# Nanobody substitutions against a bacterial 8-oxo-dGTP diphosphatase

The starting design is a nanobody that rests all three of its binding loops, CDR1, CDR2 and CDR3, on a largely acidic surface of a bacterial 8-oxo-dGTP diphosphatase. Every structure and binding effect described here is inferred by computation, and none is measured. Residues are numbered sequentially along each chain, without an antibody numbering scheme.

Target sequence: MPFDVSIAMLGRHGRWLLQLRDDIDGIAAPGCWGLFGGHLESGETAEQALQRELIEEIGWCPANVRLWIRHSTAERTAHVFLGELQRDLHLLELNEGQDMVLASAAELRTGQILSPRLNELRPLAPTLKLLTGRLQDIQSD

Starting nanobody: QVQLVESGGGLVQAEGSLRLSCLVSGDISSIYYAGWYRQAPGKQREFVARINYRGRTLYADSVRGRFTISKDNSKKTLYLQMGSLQPEDTAVYYCRLKGNRSYWGQGTQVTVSS

Folding the sequences together gives this model.
């Protein structure tokens, strides 16, 4: 059965909040930069799932988000929401993943982002790589 | 496919202790963390405790210091040791495994009498 995930493009001052995924064999894109979020659970809307996942993963969620892109494959649909990161990075709790950073569109276009915690360059997960090609359409004002 | 079976619930007097177990079967190679949630009548399900794949634990403030989560990988079992139980801890307790998706058990009832 296909499944749904909700993920968040949270922006602040032209930079985007990324999660460095754990190095667990068997998960999607292990050790790569992605976005916070996760699977919808039974009875949730995509937005409800995003809010629950953000509280679990970083201890905070924005007051408002809007659906930006729905990306579907035969096996899953990703609901990509845009939101404003109105909290300093150091006040977020990293409860899932190895690291988190704010990255500019220019940094994202390089395809590799330095993890300060690991002192290593790590690649973008496939979905984040696709979304990077769409960032200029947002035009944050 | 992943299956979770909780056990160890029951009726206990206030200040008593219980140990919950969650037996896990199936492929768990892609699980980020395992944990316990609870749901009291008329309330939303709430987080209790979790342990990630590296052994790091996190507890809800309401249970910190009274409950201890642990796992035994050889027995594929997640535990919740509950001490100093109070009537407010009365709930159905659910085991959860979280990876790309969540897997939930059927729940086990814990009832703490005053």
């Amino acid at each position: 059965m296909p499944f749904d995930v909700s993920i968040a493009m949270l922006g602040r001052h032209g930079r985007w909040l990324l999660q460095l995924r754990d190095d667990i064999d068997g998960i999607a894109a292990p050790g790569c930069w992605g976005l916070f979020g996760g699977h919808l659970e039974s009875g949730e809307t995509a937005e409800q799932a995003l809010q629950r996942e953000l509280i679990e993963e970083i201890g905070w969620c924005p007051a408002n988000v809007r659906l930006w892109i729905r990306h579907s494959t035969a096996e899953r649909t990703a609901h990509v929401f845009l939101g404003e990161l109105q909290r300093d990075l150091h006040l977020l709790e990293l409860n899932e993943g190895q690291d988190m950073v704010l990255a500019s569109a220019a940094e994202l276009r390089t395809g590799q982002i330095l993890s300060p915690r690991l002192n290593e360059l790590r690649p973008l997960a496939p979905t984040l790589k696709l979304l990077t090609g769409r960032l200029q359409d947002i035009q944050s004002d | 496919q992943v299956q979770l079976v909780e056990s160890g619930g029951g009726l206990v007097q206030a200040e008593g202790s219980l140990r919950l177990s969650c037996l896990v079967s199936g492929d768990i190679s892609s699980i980020y963390y395992a944990g316990w949630y609870r749901q009291a009548p008329g309330k939303q399900r709430e987080f209790v405790a979790r342990i990630n794949y590296r052994g790091r634990t996190l507890y809800a403030d309401s249970v910190r210091g009274r409950f201890t989560i642990s796992k035994d990988n050889s027995k594929k079992t997640l535990y919740l040791q509950m001490g100093s139980l109070q009537p407010e801890d009365t709930a159905v307790y659910y085991c959860r495994l979280k990876g790309n998706r969540s897997y939930w058990g059927q729940g086990t009832q814990v009832t703490v009498s005053s």

Ser30 and Tyr32 in CDR1 and Tyr53 in CDR2 lie against the target loop running from Asp22 to Ala28. The binder's Tyr33 hydrogen-bonds to target Glu56, and its Arg50 meets target Asn95. In CDR3, Arg96 and Lys98 face a cluster of target glutamates, while Asn100 and Arg101 lie along the target's His39. Each candidate carries one substitution and is compared with the current lead, which at first is the starting design.

1. Does changing Tyr53 to His in CDR2 leave binding intact? No, it is predicted to impair binding. The tyrosine hydrogen-bonds to target Asp22 and rests against both Asp22 and Ile24, whereas the histidine candidate cannot be placed reliably on the target. Histidine also has a ring and can form hydrogen bonds, but it is shorter and may be unable to do both jobs from here. Tyr53 stays.

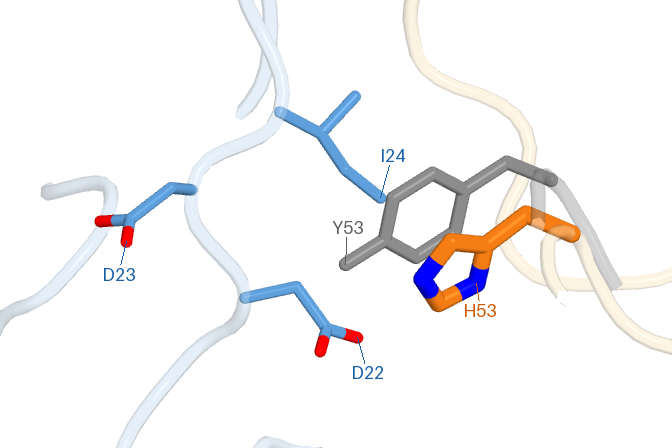
Tyr53 to His beside target Asp22, Asp23 and Ile24, with the old side chain in gray, the new one in orange and target residues in blue. These views use one predicted model apiece and draw its polar contacts as dashes; the text counts only contacts that most of the models share.

2. If Ile31 in CDR1 were changed to Gly, would binding suffer? Yes, the prediction is that it would. The isoleucine only grazes target Ile24, yet without it no dependable binding arrangement emerges. So faint a contact hardly explains the loss. One possibility is that glycine, with no side chain and a freer backbone, loosens the loop that presents the neighboring residues. Ile31 is kept.

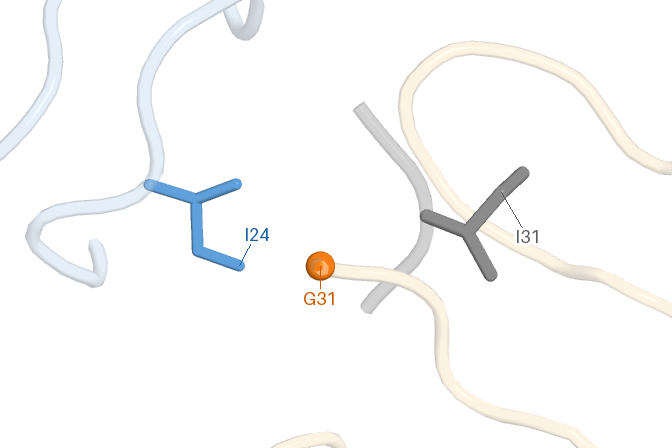
Ile31 to Gly near target Ile24, with the candidate laid onto the earlier design's pose.

3. A quick check on Arg96 to Lys in CDR3: gain, loss or wash? A predicted loss. The binder's arginine forms salt bridges with target Glu41 and Glu56, despite the like charge of target Arg52 nearby. With lysine, the position of the nanobody becomes uncertain. The positive charge is preserved, so what is missing may be arginine's reach and its broad guanidinium group, which can engage two carboxylates at once. Arg96 remains.

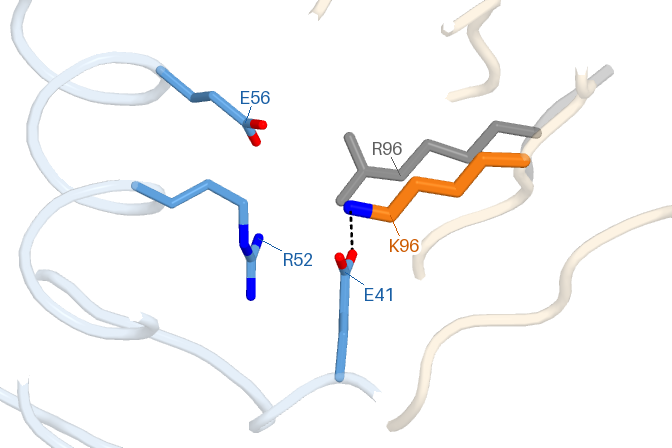
Arg96 to Lys among target Glu41, Arg52 and Glu56.

4. Where does the candidate with Arg56 changed to Trp stand relative to the current lead? Behind it in predicted binding. This CDR2 arginine only brushes target Leu94, and the tryptophan version finds no convincing fit. The contacts do not account for the result, though a bulky, rigid ring may be harder to accommodate at the edge of the interface than a flexible, water-friendly chain. The lead is unchanged.

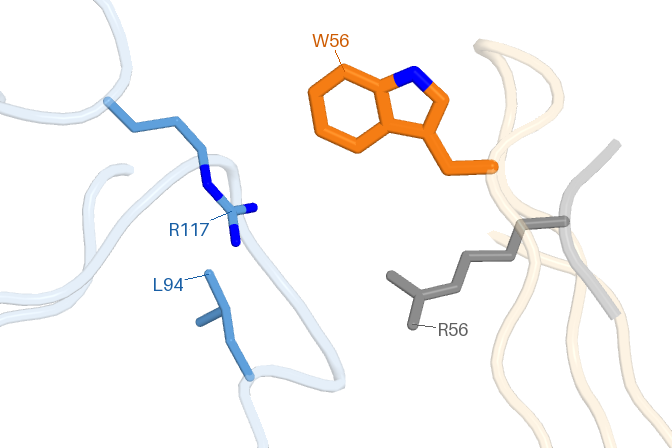
Arg56 to Trp near target Leu94 and Arg117.

5. Is changing Asn100 to Leu in CDR3 likely to strengthen binding? No, it probably weakens it, according to the prediction. The asparagine lies against target His39 and hydrogen-bonds to it through its own backbone. Leucine is similar in size and has the same backbone, but this candidate has no well-defined placement. That suggests a polar side chain suits the spot better than a hydrocarbon. The substitution is dropped.

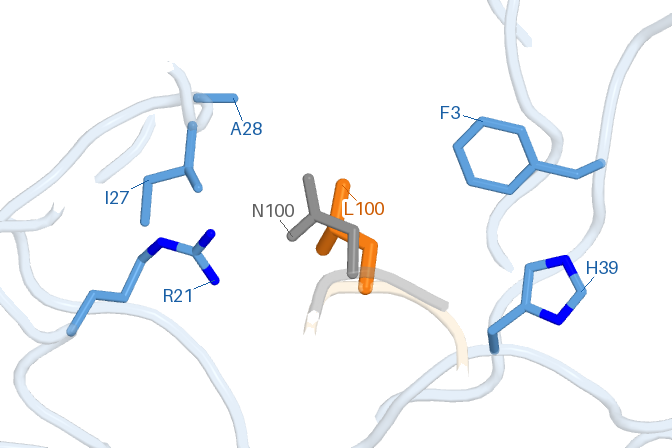
Asn100 to Leu with target Phe3, Arg21, Ile27, Ala28 and His39.

6. Does binding survive intact when Lys98 in CDR3 becomes Ser? No, it is expected to weaken. The lysine makes salt bridges with three target glutamates, Glu53, Glu57 and Glu96, and the serine candidate yields no trustworthy model of the complex. Short and uncharged, serine presumably can neither reach into this acidic cluster nor offset its charge. Lys98 is retained.

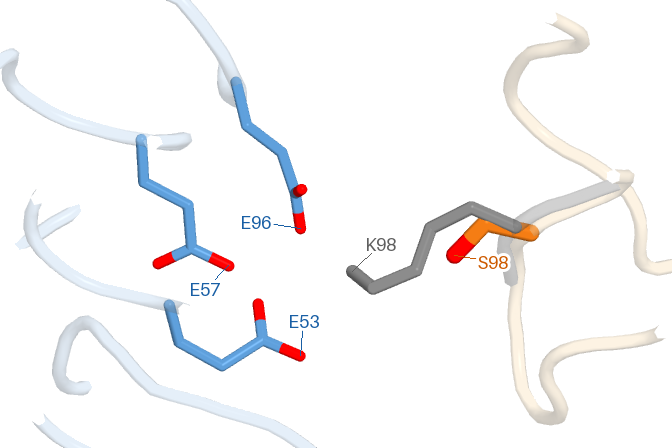
Lys98 to Ser facing target Glu53, Glu57 and Glu96, with the candidate laid onto the earlier design's pose.

7. Would binding suffer if Asn100 were changed to Asp? No, it is predicted to improve. Aspartate keeps the backbone hydrogen bond to target His39, though it no longer packs against that residue. It adds a salt bridge to target Arg21 and a hydrogen bond to the backbone of target Ala28. Elsewhere, the binder's Ser30 gains a hydrogen bond to the backbone of target Gly26. Aspartate has almost the same shape as asparagine, so the benefit probably comes from its charge: even a mostly acidic surface can offer a local positive partner. This candidate becomes the current lead.

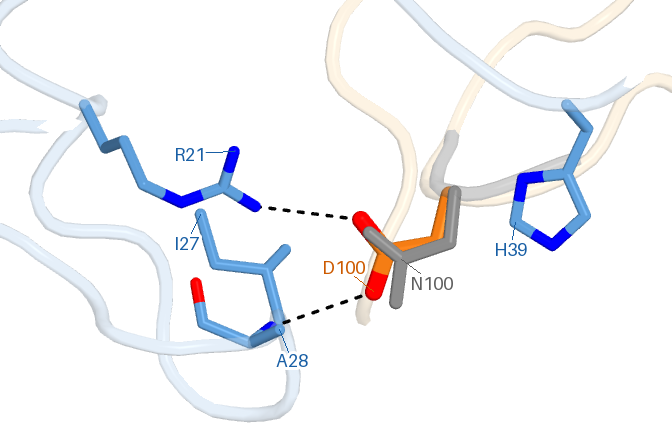
Asn100 to Asp with target Arg21, Ile27, Ala28 and His39.

8. Is Tyr53 to Gln a gain, a loss or a wash? A loss in computed binding. The tyrosine's hydrogen bond to target Asp22 and its packing against Asp22 and Ile24 give way to a complex that cannot be modelled with any assurance. Glutamine, like histidine, could donate a hydrogen bond, but neither reproduces tyrosine's large ring with a hydroxyl at its tip. That combination seems to be what this position needs, and the lead keeps it.

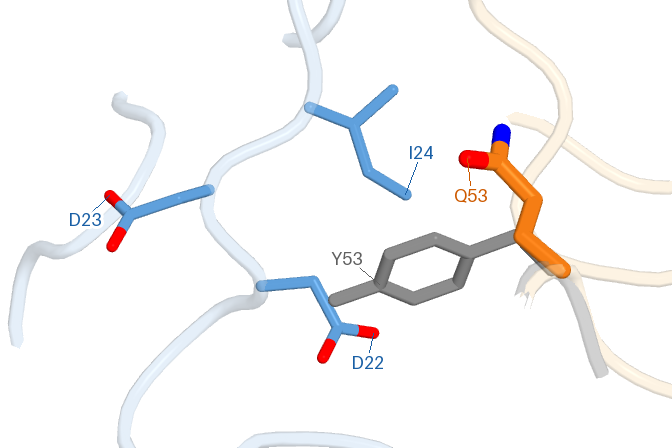
Tyr53 to Gln beside target Asp22, Asp23 and Ile24.

9. How does the candidate with Arg50 changed to Tyr compare with the current lead? It falls far behind in predicted binding. This CDR2 arginine lies against target Asn95 and hydrogen-bonds to its backbone, while the tyrosine candidate settles into no clear arrangement. A stiff ring may be unable to follow the arginine's path to that backbone, and losing a positive charge near an acidic surface could add to the cost. Arg50 stays.

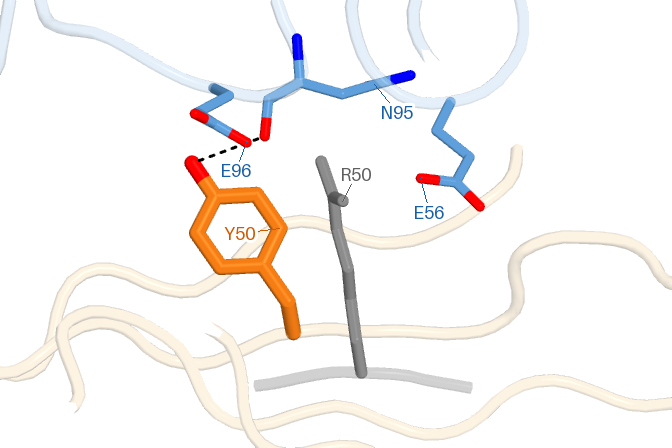
Arg50 to Tyr near target Glu56, Asn95 and Glu96.

10. Is Tyr32 to Phe in CDR1 likely to strengthen binding? No, the computed effect is about neutral. Removing the hydroxyl gives up a hydrogen bond to target Arg21, but the ring still rests against target Ile24, Ile27 and Glu96. The hydrogen bond therefore seems to add little, perhaps because the binder's Asp100 already pairs with Arg21. With no clear gain, the lead keeps Tyr32.

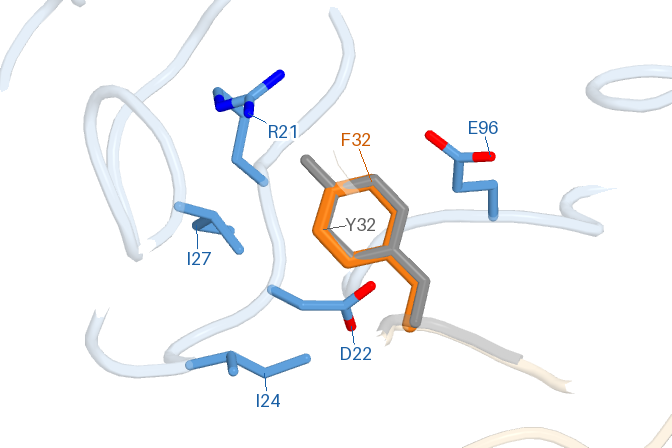
Tyr32 to Phe with target Arg21, Asp22, Ile24, Ile27 and Glu96.

11. Does changing Tyr32 to Met leave binding intact? Yes, and it is predicted to improve it. Methionine also gives up the hydrogen bond to target Arg21, and it packs against Asp22, Ile24 and Glu96 where the tyrosine met Ile24, Ile27 and Glu96. The binder's Ser30 now hydrogen-bonds to the backbone of target Asp25, and its Asp100 comes against target Ile27. Since phenylalanine brought no gain, losing the hydroxyl is unlikely to be the whole reason. A smaller, nonaromatic side chain may let the binder settle more closely against this loop. Met32 joins Asp100 in the current lead.

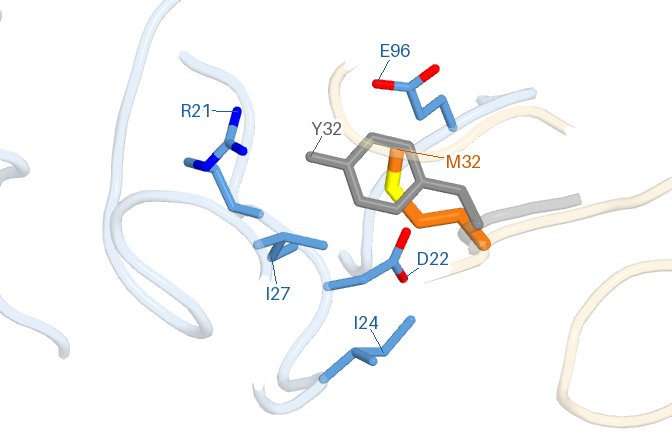
Tyr32 to Met with target Arg21, Asp22, Ile24, Ile27 and Glu96.

12. If Tyr33 in CDR1 became Trp, would binding suffer? No, the prediction is that it would improve. Although this tyrosine hydrogen-bonds to target Glu56 in the starting design, in the current lead it makes only glancing contact with target Glu56, Asn95 and Glu96. Tryptophan forms a hydrogen bond to Glu96. Its larger ring system probably presents a donor, the indole NH, where the glutamate can use it. Trp33 is carried forward with Met32 and Asp100.

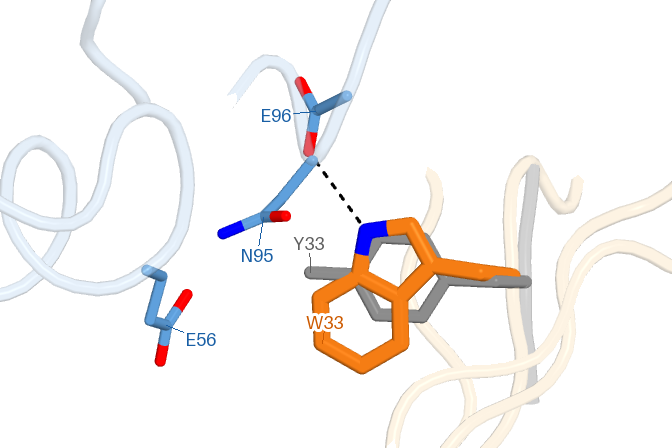
Tyr33 to Trp near target Glu56, Asn95 and Glu96.

13. A quick check on Ser30 to Leu in CDR1: gain, loss or wash? A large predicted loss. Serine hydrogen-bonds to the backbone of target Asp25 and sits against Gly26. Leucine touches Gly26 and Ile27 but makes no such bond. The binder's Leu58 picks up a contact with target Asn95, yet Met32 loses target Asp22, and Asp100 loses both its salt bridge to target Arg21 and its contact with Ile27. The extra bulk appears to shift the binder, so that a local change costs interactions in another loop. Ser30 is kept.

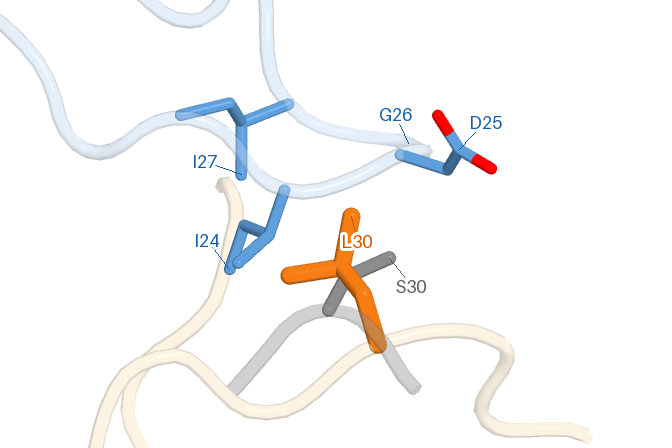
Ser30 to Leu against target Ile24, Asp25, Gly26 and Ile27.

14. Where does the candidate with Asp100 changed to Leu stand against the current lead? Far behind in predicted binding. Leucine keeps the backbone hydrogen bond to target His39 and finds target Phe3, but it gives up the salt bridge to Arg21, the hydrogen bond to the Ala28 backbone and the contact with Ile27. The binder's Met32 also loses its contact with target Asp22, and Arg50 no longer packs against target Asn95. As in candidate 5, hydrocarbon seems a poor replacement for a polar group here. Asp100 remains.

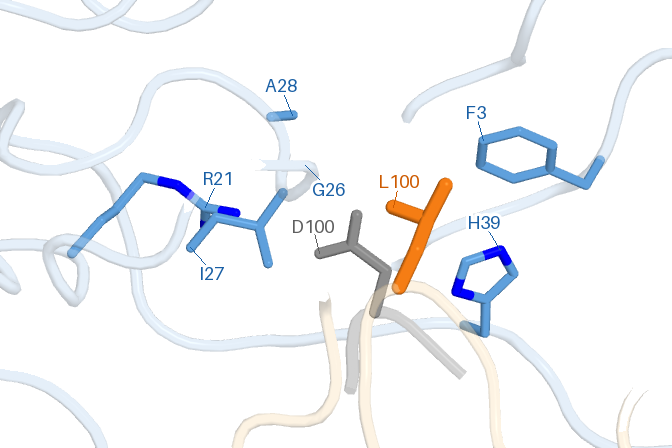
Asp100 to Leu with target Phe3, Arg21, Gly26, Ile27, Ala28 and His39.

15. Is Met32 to Ile likely to strengthen binding? No, it is predicted to be roughly neutral. In the current lead, methionine touches target Asp22, Ile24, Ile27 and Glu96, and isoleucine keeps all of these except Asp22. That contact thus seems dispensable, and methionine's flexibility is apparently not essential either. What the two share is a medium-sized, nonaromatic, hydrophobic side chain. The lead keeps Met32.

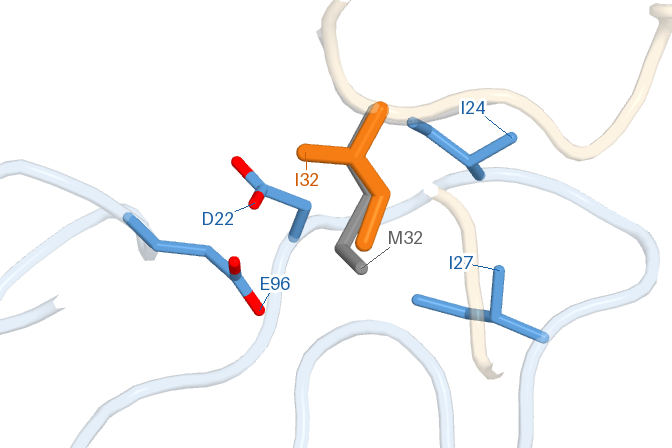
Met32 to Ile with target Asp22, Ile24, Ile27 and Glu96.

The best design overall is candidate 12, which combines Tyr32 to Met, Tyr33 to Trp and Asn100 to Asp. Its predicted binding is far better than that of the starting design, although the modelled interface is only moderately certain.

Final nanobody: QVQLVESGGGLVQAEGSLRLSCLVSGDISSIMWAGWYRQAPGKQREFVARINYRGRTLYADSVRGRFTISKDNSKKTLYLQMGSLQPEDTAVYYCRLKGDRSYWGQGTQVTVSS

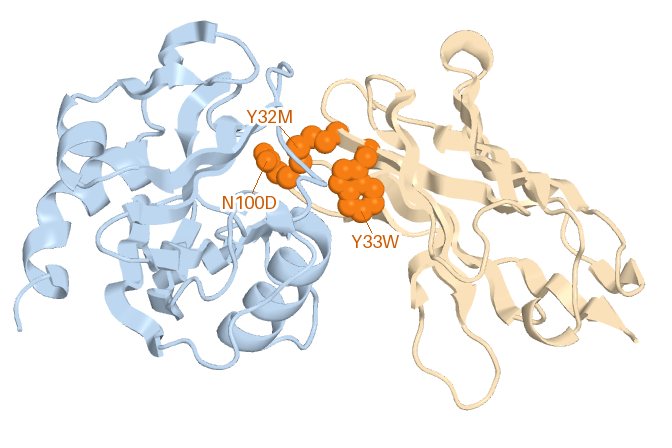
The whole final complex, with the target in pale blue, the binder in pale orange and the side chains that differ from the start as orange spheres.

For this target, the predictions favor charges matched to their local partners. The binder's Arg96 and Lys98 serve the glutamate cluster, and Asp100 pairs with target Arg21. Arg50 holds the backbone of target Asn95, and Trp33 supplies a hydrogen bond to target Glu96. Along the target loop from Asp22 to Ala28, the preference is for a small polar residue at binder position 30, a medium-sized aliphatic one such as Met or Ile at 32, and tyrosine at 53.

The predictions argue against leucine at binder positions 30 and 100, against His or Gln at 53, and against trading Arg50 for Tyr, Arg96 for Lys or Lys98 for Ser. They also favor keeping Ile31 over glycine and Arg56 over tryptophan, even though both residues touch the target only lightly in the starting design.